# A nanobody against a HigA antitoxin

A protein surface that mixes hydrocarbon, exposed backbone and acidic side chains poses a threefold problem. A partner must cover the nonpolar groups, replace the hydrogen bonds that the backbone made with water, and accommodate the charges. The surface in this case belonged to a HigA family addiction module antitoxin from Rosenbergiella epipactidis, and the binder was a 126-residue nanobody.

Target sequence: MSVMRNTPHPGRYIEEERAYLDISVQELANALGVPTIEITQLIEERISLTPDMARRLANVIGSTPEMWMRLNHSHRSKRT

Starting nanobody: DVQLVESGGGLVQAGGSLRVSCAASGRTDSLNSIGWFRQAPGKEREFVAAIHWRANITYYADSVKGRFTISRDSAKNTVYLQMNSLKPEDTAVYYCAAKRRGSSGYHNNPESYAYWGQGTQVTVSS

This is the structural model for those sequences.
């Protein structure tokens, strides 16, 4: 997670952290207090990250809500 | 290797509280999680609680939810089990166990855990 510019959808980073922590999607969703489908949809890049989810991710796996939201902005703002 | 040392067991009255500790040493960077299991005489070892080594993720058996709290002091490589509202049925030897990164199996299955402490006795009197 050291590169922020021109980064993929935040769902990719969520999946990378899940794999690093060696937990299932269901375990992550339970810890975040959200339905499993919401995590699946983020990982599959079907929905955007919300501020509420950014806060939950920071509480459970680390970083800050602001850092998580920045990944979402970078993906959507896209680039040259 | 990883070594686990439990401490803090003892005798306590029903309704009382006790905290047991699990100190991990050795190659702790290889750990996924620490769990507590307990075994009463003549019974199989049962899952109590587990905590992820790197994330704020905890698990509890239904029989202890609301009464027991698992926590971690990462600076000391130590996991705690705070046991409140103790009942005679909680009497057991409590074992600390560690699950390796990459191991298969769920947190509540003792076969998922590669490292085990020697146990600490908790006795809850009526």
């Amino acid at each position: 997670m050291s590169v922020m510019r021109n980064t993929p959808h935040p769902g990719r980073y969520i999946e990378e952290e899940r794999a690093y922590l060696d937990i299932s999607v269901q375990e992550l969703a339970n810890a975040l207090g959200v339905p499993t489908i919401e995590i699946t949809q983020l990982i599959e890049e079907r929905i955007s990250l919300t501020p509420d989810m950014a806060r939950r991710l920071a509480n459970v796996i680390g970083s800050t809500p602001e850092m998580w939201m920045r990944l979402n902005h970078s993906h959507r703002s896209k680039r040259t | 290797d990883v070594q686990l040392v439990e401490s803090g067991g003892g005798l306590v009255q029903a309704g009382g509280s006790l905290r047991v500790s699990c100190a991990a040493s050795g190659r702790t960077d290889s750990l996924n999680s620490i769990g507590w299991f307990r075994q009463a005489p003549g019974k199989e070892r049962e899952f109590v609680a587990a905590i992820h080594w790197r994330a704020n993720i905890t698990y509890y058996a239904d029989s202890v939810k609301g009464r027991f709290t698992i926590s971690r002091d990462s600076a000391k490589n130590t996991v705690y089990l705070q046991m409140n509202s103790l009942k005679p049925e909680d009497t057991a030897v409590y074992y600390c166990a560690a699950k390796r990164r990459g191991s298969s199996g769920y947190h509540n299955n003792p076969e998922s855990y590669a490292y085990w402490g020697q146990g600490t006795q908790v006795t809850v009197s009526s």

All structures and outcomes here were computed, and none was checked by experiment. Residues are numbered sequentially along each chain, without an antibody numbering scheme.

On the target, the site comprised helical residues Tyr20, Leu21, Glu27, Ala31 and Val60, together with a loop carrying Asp22 and Ile23. The nanobody's CDR1 reached the Leu21 and Asp22 backbone through Asn32. In CDR2, His52 and Ala55 lay against Leu21, Arg54 against Tyr20, Asn56 and Ile57 against Val60, and Tyr59 against Glu27. CDR3 met Tyr20 through Arg101, Asp22 through Gly102, and Glu27 through Tyr106.

In each round, a script mutated the best nanobody so far, called the parent.

## Round 1: Asn32→Lys

Once Asn32→Lys was made, the binder was predicted to grip the target more tightly than the parent did. Asparagine had hydrogen-bonded to the backbone of target Leu21 and Asp22. Lysine gave up the Leu21 bond but kept the other, lay along Asp22 and formed a salt bridge with it. Pairing that carboxylate with a positive charge probably explained the gain. The variant became the parent.

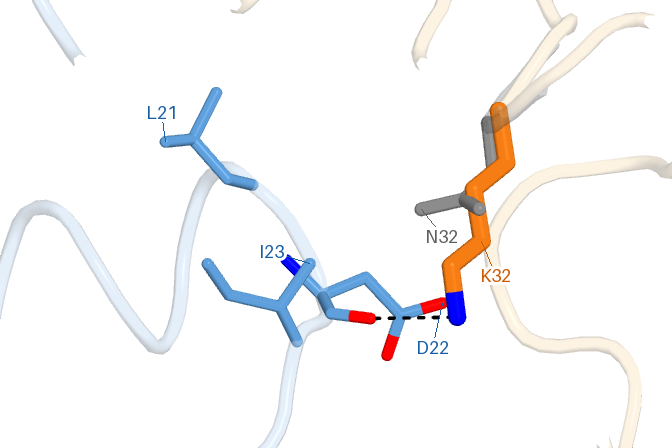
Asn32→Lys is shown with the old side chain in gray, the new in orange, and target Leu21, Asp22 and Ile23 in blue. The close-ups each come from a single predicted structure, whose polar contacts are dashed; the text counts only contacts that most of the models share.

## Round 2: Asn109→Ser

Grafting Asn109→Ser onto the parent left its predicted grip essentially unchanged. Neither side chain at this CDR3 position made lasting contact with the target, and the mutation was not kept.

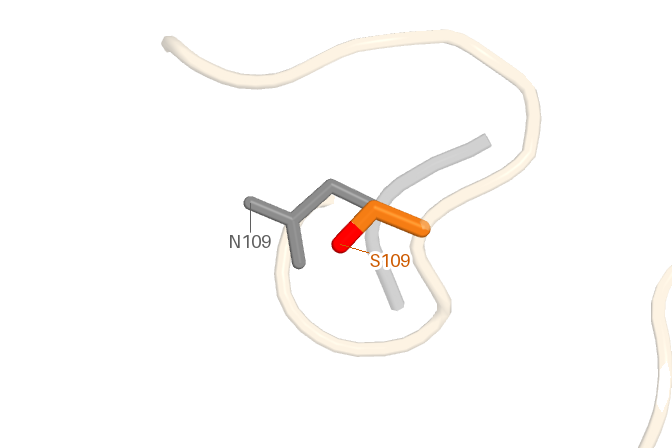
Asn109→Ser is shown, with no target residue near enough to draw.

## Round 3: Asn56→Leu and Gly102→Trp

Assessed with Asn56→Leu and Gly102→Trp, the binder fell far below the parent in predicted binding, and no reliable complex emerged. Both original residues had used their main chains for hydrogen bonds, Asn56 to target Val60 and Gly102 to Asp22. A new side chain can disturb such bonds through crowding or altered loop shape, but either mutation could have been responsible.

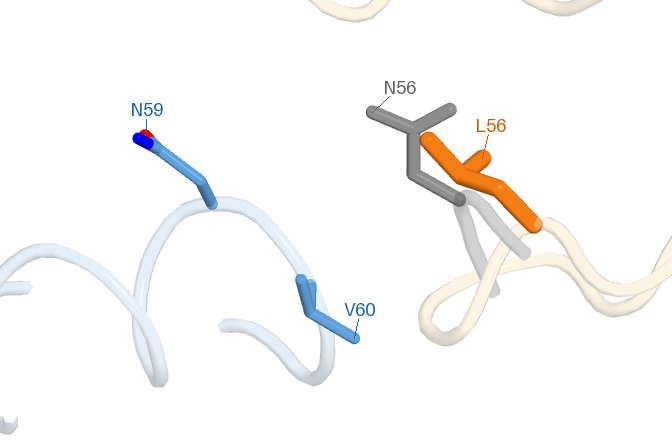
Asn56→Leu is shown beside target Asn59 and Val60.

## Round 4: Asn56→Asp, Gly102→Arg and Ser103→Asp

With Asn56→Asp, Gly102→Arg and Ser103→Asp in place, the predicted grip was far looser than the parent's, and the binder's placement was uncertain. Ser103 had only grazed target Asp22, so an aspartate there may have brought like charges together. Asp56 also put a charge beside the backbone pairing with target Val60. The individual effects could not be separated.

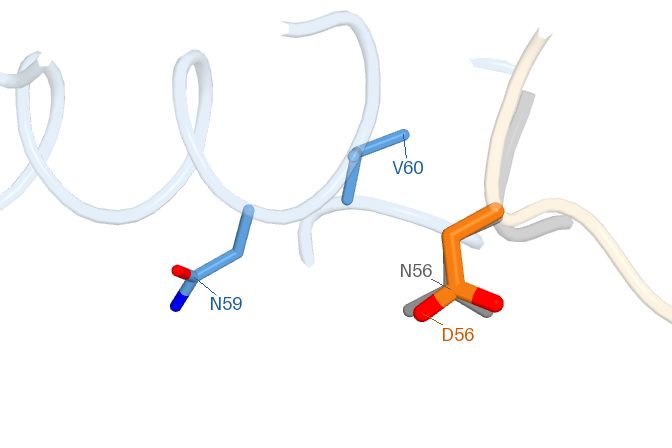
Asn56→Asp is shown beside target Asn59 and Val60.

## Round 5: Gly102→Gln

Grafting on Gly102→Gln made little difference to the modelled grip. The main-chain hydrogen bond to target Asp22 survived, and glutamine added no contact. The position evidently had room for a side chain, but the parent stayed as it was.

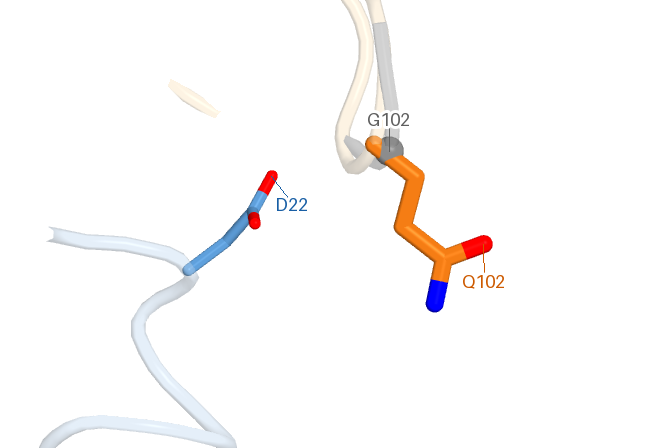
Gly102→Gln is shown beside target Asp22.

## Round 6: Arg54→Lys and Ile57→Leu

Carrying Arg54→Lys and Ile57→Leu, the binder was predicted to underperform the parent. Arg54 had rested against target Tyr20, whereas lysine merely brushed Tyr20 and Leu21. Ile57 had fitted among target Ile23, Ala31 and Val60, and leucine exchanged Val60 for Glu27. Both mutations preserved chemical class, so shape probably mattered, whether arginine's flat guanidinium, isoleucine's branching, or both.

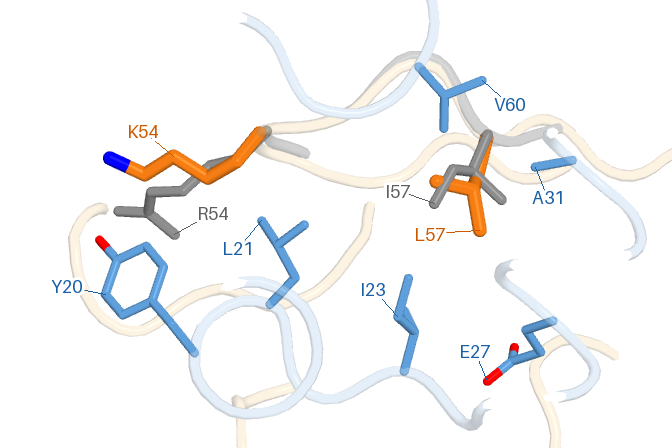
Ile57→Leu and Arg54→Lys are shown with target Tyr20, Leu21, Ile23, Glu27, Ala31 and Val60.

## Round 7: Asn56→Gly and Gly102→Val

Once Asn56→Gly and Gly102→Val were made, the expected grip was much weaker, and the complex could not be modelled with confidence. Glycine may have loosened the CDR2 backbone facing target Val60, or valine may have constrained the CDR3 backbone facing Asp22.

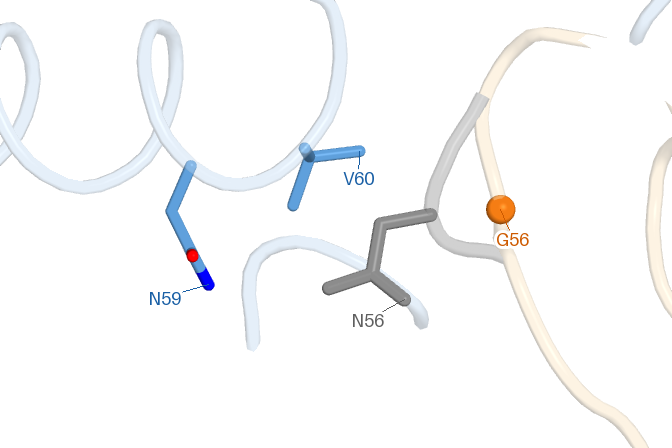
Asn56→Gly is laid onto the parent's pose beside target Asn59 and Val60.

## Round 8: Lys32→Arg, Ala55→Val and Asn56→Leu

Grafting Lys32→Arg, Ala55→Val and Asn56→Leu onto the parent loosened its predicted grip. Arg32 still touched target Asp22, but its salt bridge went to Glu27. Val55 lay against target Leu21, as alanine had. Leu56 lost the backbone pairing with target Val60 and only skimmed Ala31, while the binder's Ile57 also left Val60. This release of Val60 was a plausible cause, although no mutation was isolated.

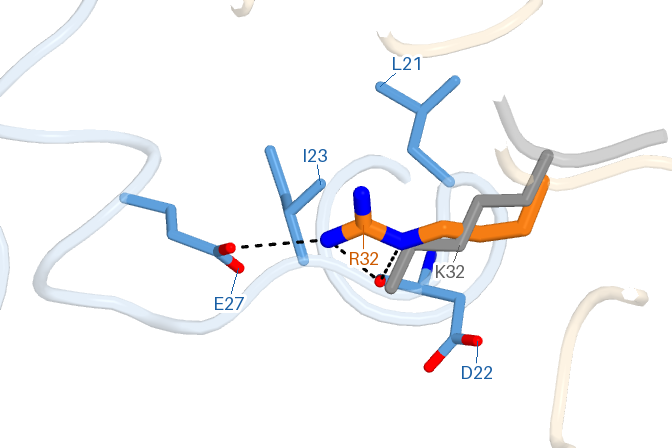
Lys32→Arg is shown with target Leu21, Asp22, Ile23 and Glu27.

## Round 9: Arg54→Lys, Tyr59→His and Arg101→Ser

Assessed with Arg54→Lys, Tyr59→His and Arg101→Ser, the binder was predicted to do far worse than the parent and had no dependable position on the target. The mutations replaced the arginines flanking target Tyr20 and the tyrosine whose ring and hydroxyl could both meet Glu27. The shorter replacements may not have reached these partners.

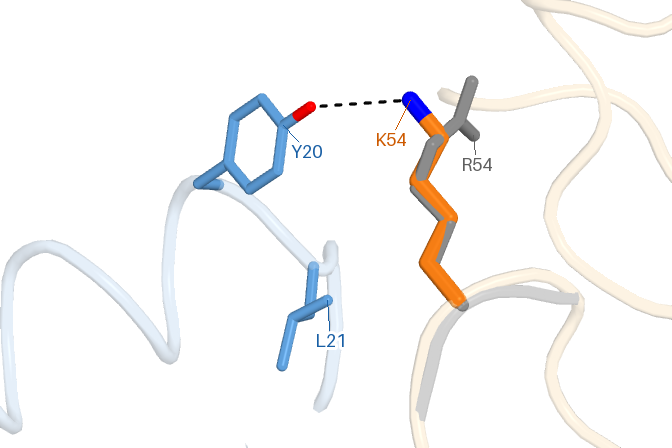
Arg54→Lys is shown beside target Tyr20 and Leu21.

## Round 10: Ser33→Asn, Arg101→Tyr and Gly102→Arg

Once Ser33→Asn, Arg101→Tyr and Gly102→Arg were made, the binder was expected to hold the target more tightly than the parent did. Tyr101 kept the hydrogen bond to the target's Tyr20 backbone and added packing against Tyr20 and Asp22. Arg102 retained the main-chain bond to Asp22 and laid a cationic side chain against that acid. Position 33 made no persistent contact before or after. Fuller coverage by CDR3 probably helped, though the credit could not be divided. All three mutations were carried forward.

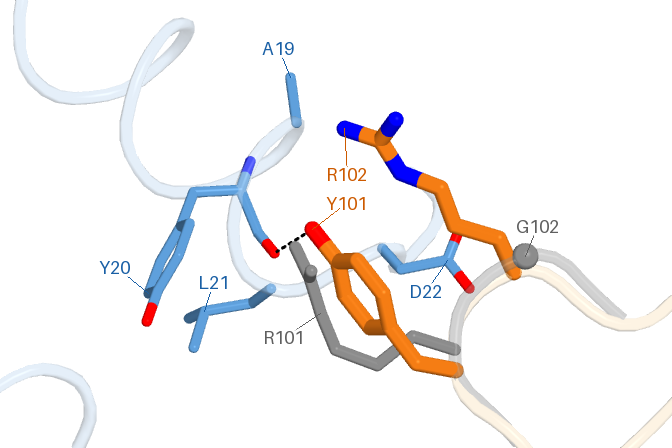
Arg101→Tyr and Gly102→Arg are shown with target Ala19, Tyr20, Leu21 and Asp22.

## Round 11: Ala55→Asn and Asn56→Asp

Grafting on Ala55→Asn and Asn56→Asp greatly loosened the predicted grip and left the binding geometry unresolved. In the parent, Ala55 touched target Leu21, and Asn56 now bonded to the backbone of target Asn59 as well as Val60. Asparagine at 55 brought a polar group toward hydrocarbon, while aspartate at 56 lacked the amide that can donate to a carbonyl. Either mismatch could have been costly.

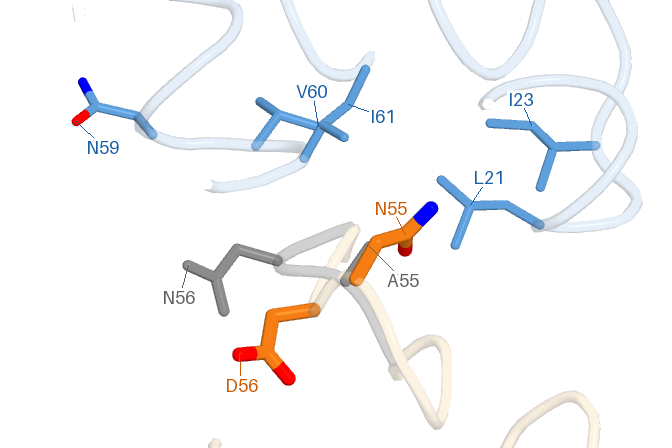
Ala55→Asn and Asn56→Asp are laid onto the parent's pose with target Leu21, Ile23, Asn59, Val60 and Ile61.

## Round 12: Lys32→Leu

With Lys32→Leu alone, the binder underperformed the parent in predicted binding. The salt bridge and hydrogen bond to target Asp22 disappeared, leaving only glancing contact with Leu21 and Asp22. Hydrocarbon was apparently no substitute for lysine's charged tip, and lysine stayed.

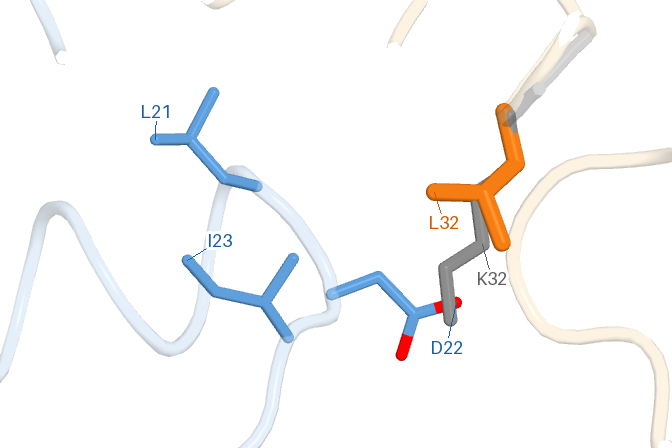
Lys32→Leu is shown with target Leu21, Asp22 and Ile23.

## Round 13: Tyr101→Pro, Arg102→Asn and Glu111→Ser

Once Tyr101→Pro, Arg102→Asn and Glu111→Ser were made, the modelled grip was far looser. Pro101 lost target Tyr20 and scarcely reached Asp22. Asn102 preserved the main-chain bond to Asp22 without arginine's packing, and position 111 remained out of steady contact. The loss probably reflected thinner coverage of the target loop.

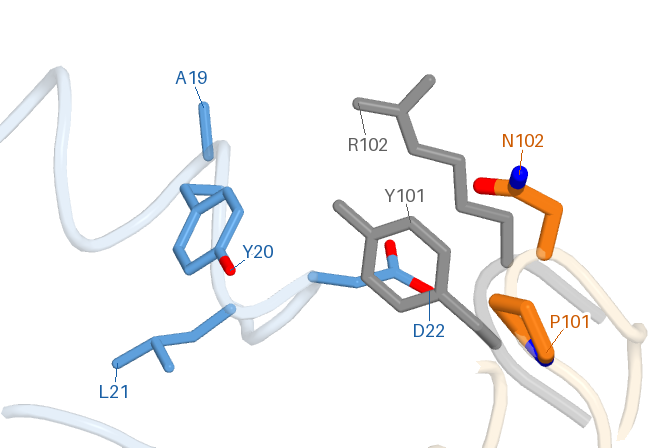
Tyr101→Pro and Arg102→Asn are shown with target Ala19, Tyr20, Leu21 and Asp22.

## Round 14: Ala55→Ser, Tyr59→Phe and Tyr101→Leu

Grafting on Ala55→Ser, Tyr59→Phe and Tyr101→Leu sharply weakened the predicted grip, and no trustworthy arrangement was found. Phe59 lacked the hydroxyl for bonding to target Glu27, Leu101 lacked the ring that had covered Tyr20 and Asp22, and Ser55 added polarity beside Leu21. Any of these might have contributed.

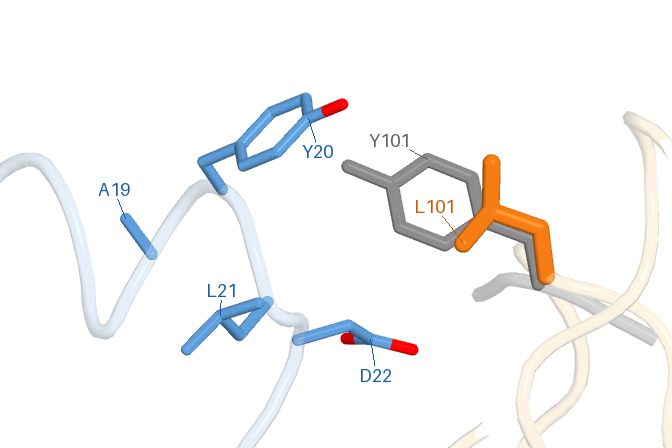
Tyr101→Leu is laid onto the parent's pose with target Ala19, Tyr20, Leu21 and Asp22.

## Round 15: Asn56→Ser and Arg102→Met

Assessed with Asn56→Ser and Arg102→Met, the binder was computed to fall far short of the parent, although most contacts persisted. Ser56 kept the backbone pairing with target Val60 but lost the bond to Asn59. Met102 bonded to and lay against target Asp22 as arginine had, without the charge. The missing amide, the missing charge, or both may have accounted for the drop.

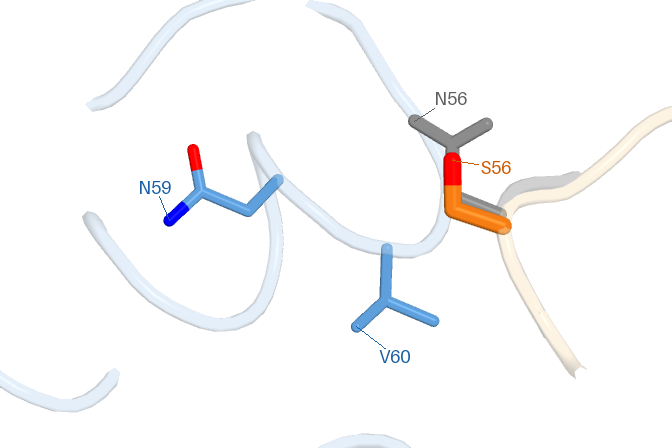
Asn56→Ser is shown beside target Asn59 and Val60.

## Round 16: Arg54→Pro

Once Arg54→Pro was made, the predicted grip was much looser, with no convincing model of the complex. Proline removed the long side chain that had rested on target Tyr20. It also restricts the backbone and may have distorted the neighboring CDR2 contacts.

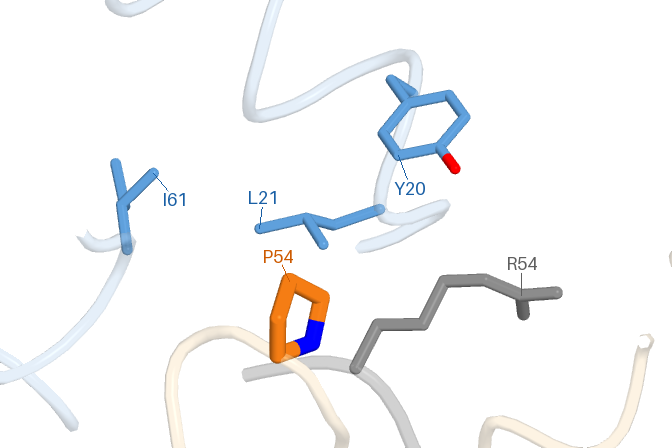
Arg54→Pro is laid onto the parent's pose with target Tyr20, Leu21 and Ile61.

## Round 17: Tyr59→Gly, Tyr101→Ile and Arg102→Gly

Grafting on Tyr59→Gly, Tyr101→Ile and Arg102→Gly loosened the expected grip severely. Gly59 abandoned target Glu27, Ile101 touched Asp22 but lost Tyr20, and Gly102 kept only its main-chain bond to Asp22. That bond had survived in favorable and unfavorable variants alike, suggesting that side chains made the difference.

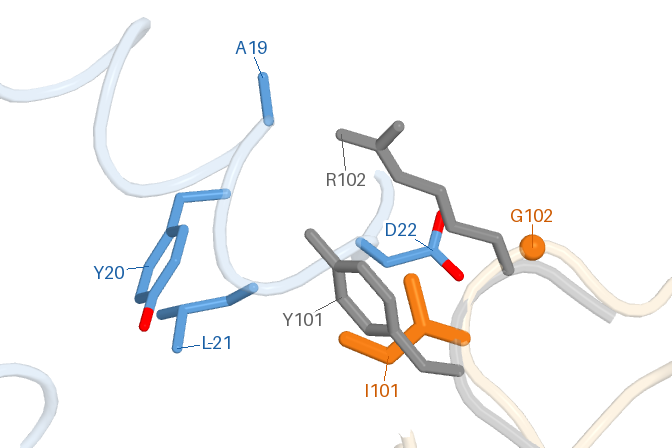
Tyr101→Ile and Arg102→Gly are shown with target Ala19, Tyr20, Leu21 and Asp22.

## Round 18: Leu31→Ile and Tyr106→Ser

Assessed with Leu31→Ile and Tyr106→Ser, the binder was predicted to outperform the parent. Neither position steadily touched the target before or after, since Tyr106 had already lost its early contact with Glu27. Elsewhere, the binder's Tyr101 moved from target Tyr20 to Leu21, and Arg102 gained a hydrogen bond to the target's Ala19 backbone. An indirect adjustment of CDR3 was plausible, but the contacts did not reveal which mutation helped. Both were kept.

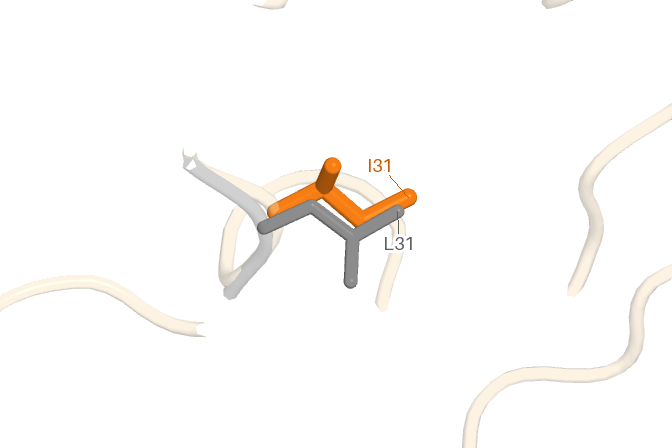
Leu31→Ile is shown, with no target residue near enough to draw.

## The resulting nanobody

The best design came from round 18 and carried Leu31→Ile, Asn32→Lys, Ser33→Asn, Arg101→Tyr, Gly102→Arg and Tyr106→Ser. It was predicted to bind far better than the starting nanobody, with a confidently modelled interface.

Final sequence: DVQLVESGGGLVQAGGSLRVSCAASGRTDSIKNIGWFRQAPGKEREFVAAIHWRANITYYADSVKGRFTISRDSAKNTVYLQMNSLKPEDTAVYYCAAKRYRSSGSHNNPESYAYWGQGTQVTVSS

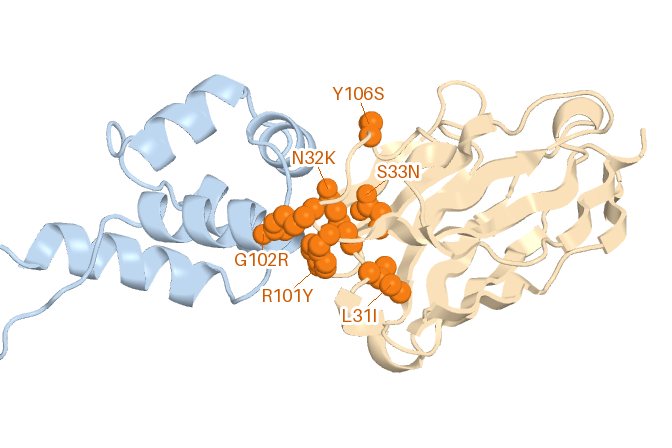
The final complex is shown with the target in pale blue, the binder in pale orange, and side chains that differ from the start as orange spheres.

## What this target asked of a binder

The predictions favored long, positively charged side chains around target Asp22. The binder's Lys32 and Arg102 both formed salt bridges to it in the final model, with Tyr101 covering Asp22 and Leu21. Lysine at 32 had the clearest support, since single mutations showed it surpassing both asparagine and leucine.

They also favored the original CDR2. His52 packed against target Leu21 and bonded to its backbone, with the small, nonpolar Ala55 alongside. Arg54 covered target Tyr20, Asn56 bonded to the backbone of Asn59 and Val60, Ile57 fitted among Ile23, Ala31 and Val60, and Tyr59 supplied a ring and hydroxyl for Glu27.

The predictions argued against leucine at binder position 32 and proline at 54. Every variant that altered positions 55, 56, 57 or 59, or replaced Tyr101, also fared worse, but always with other mutations present, so those cautions were less certain.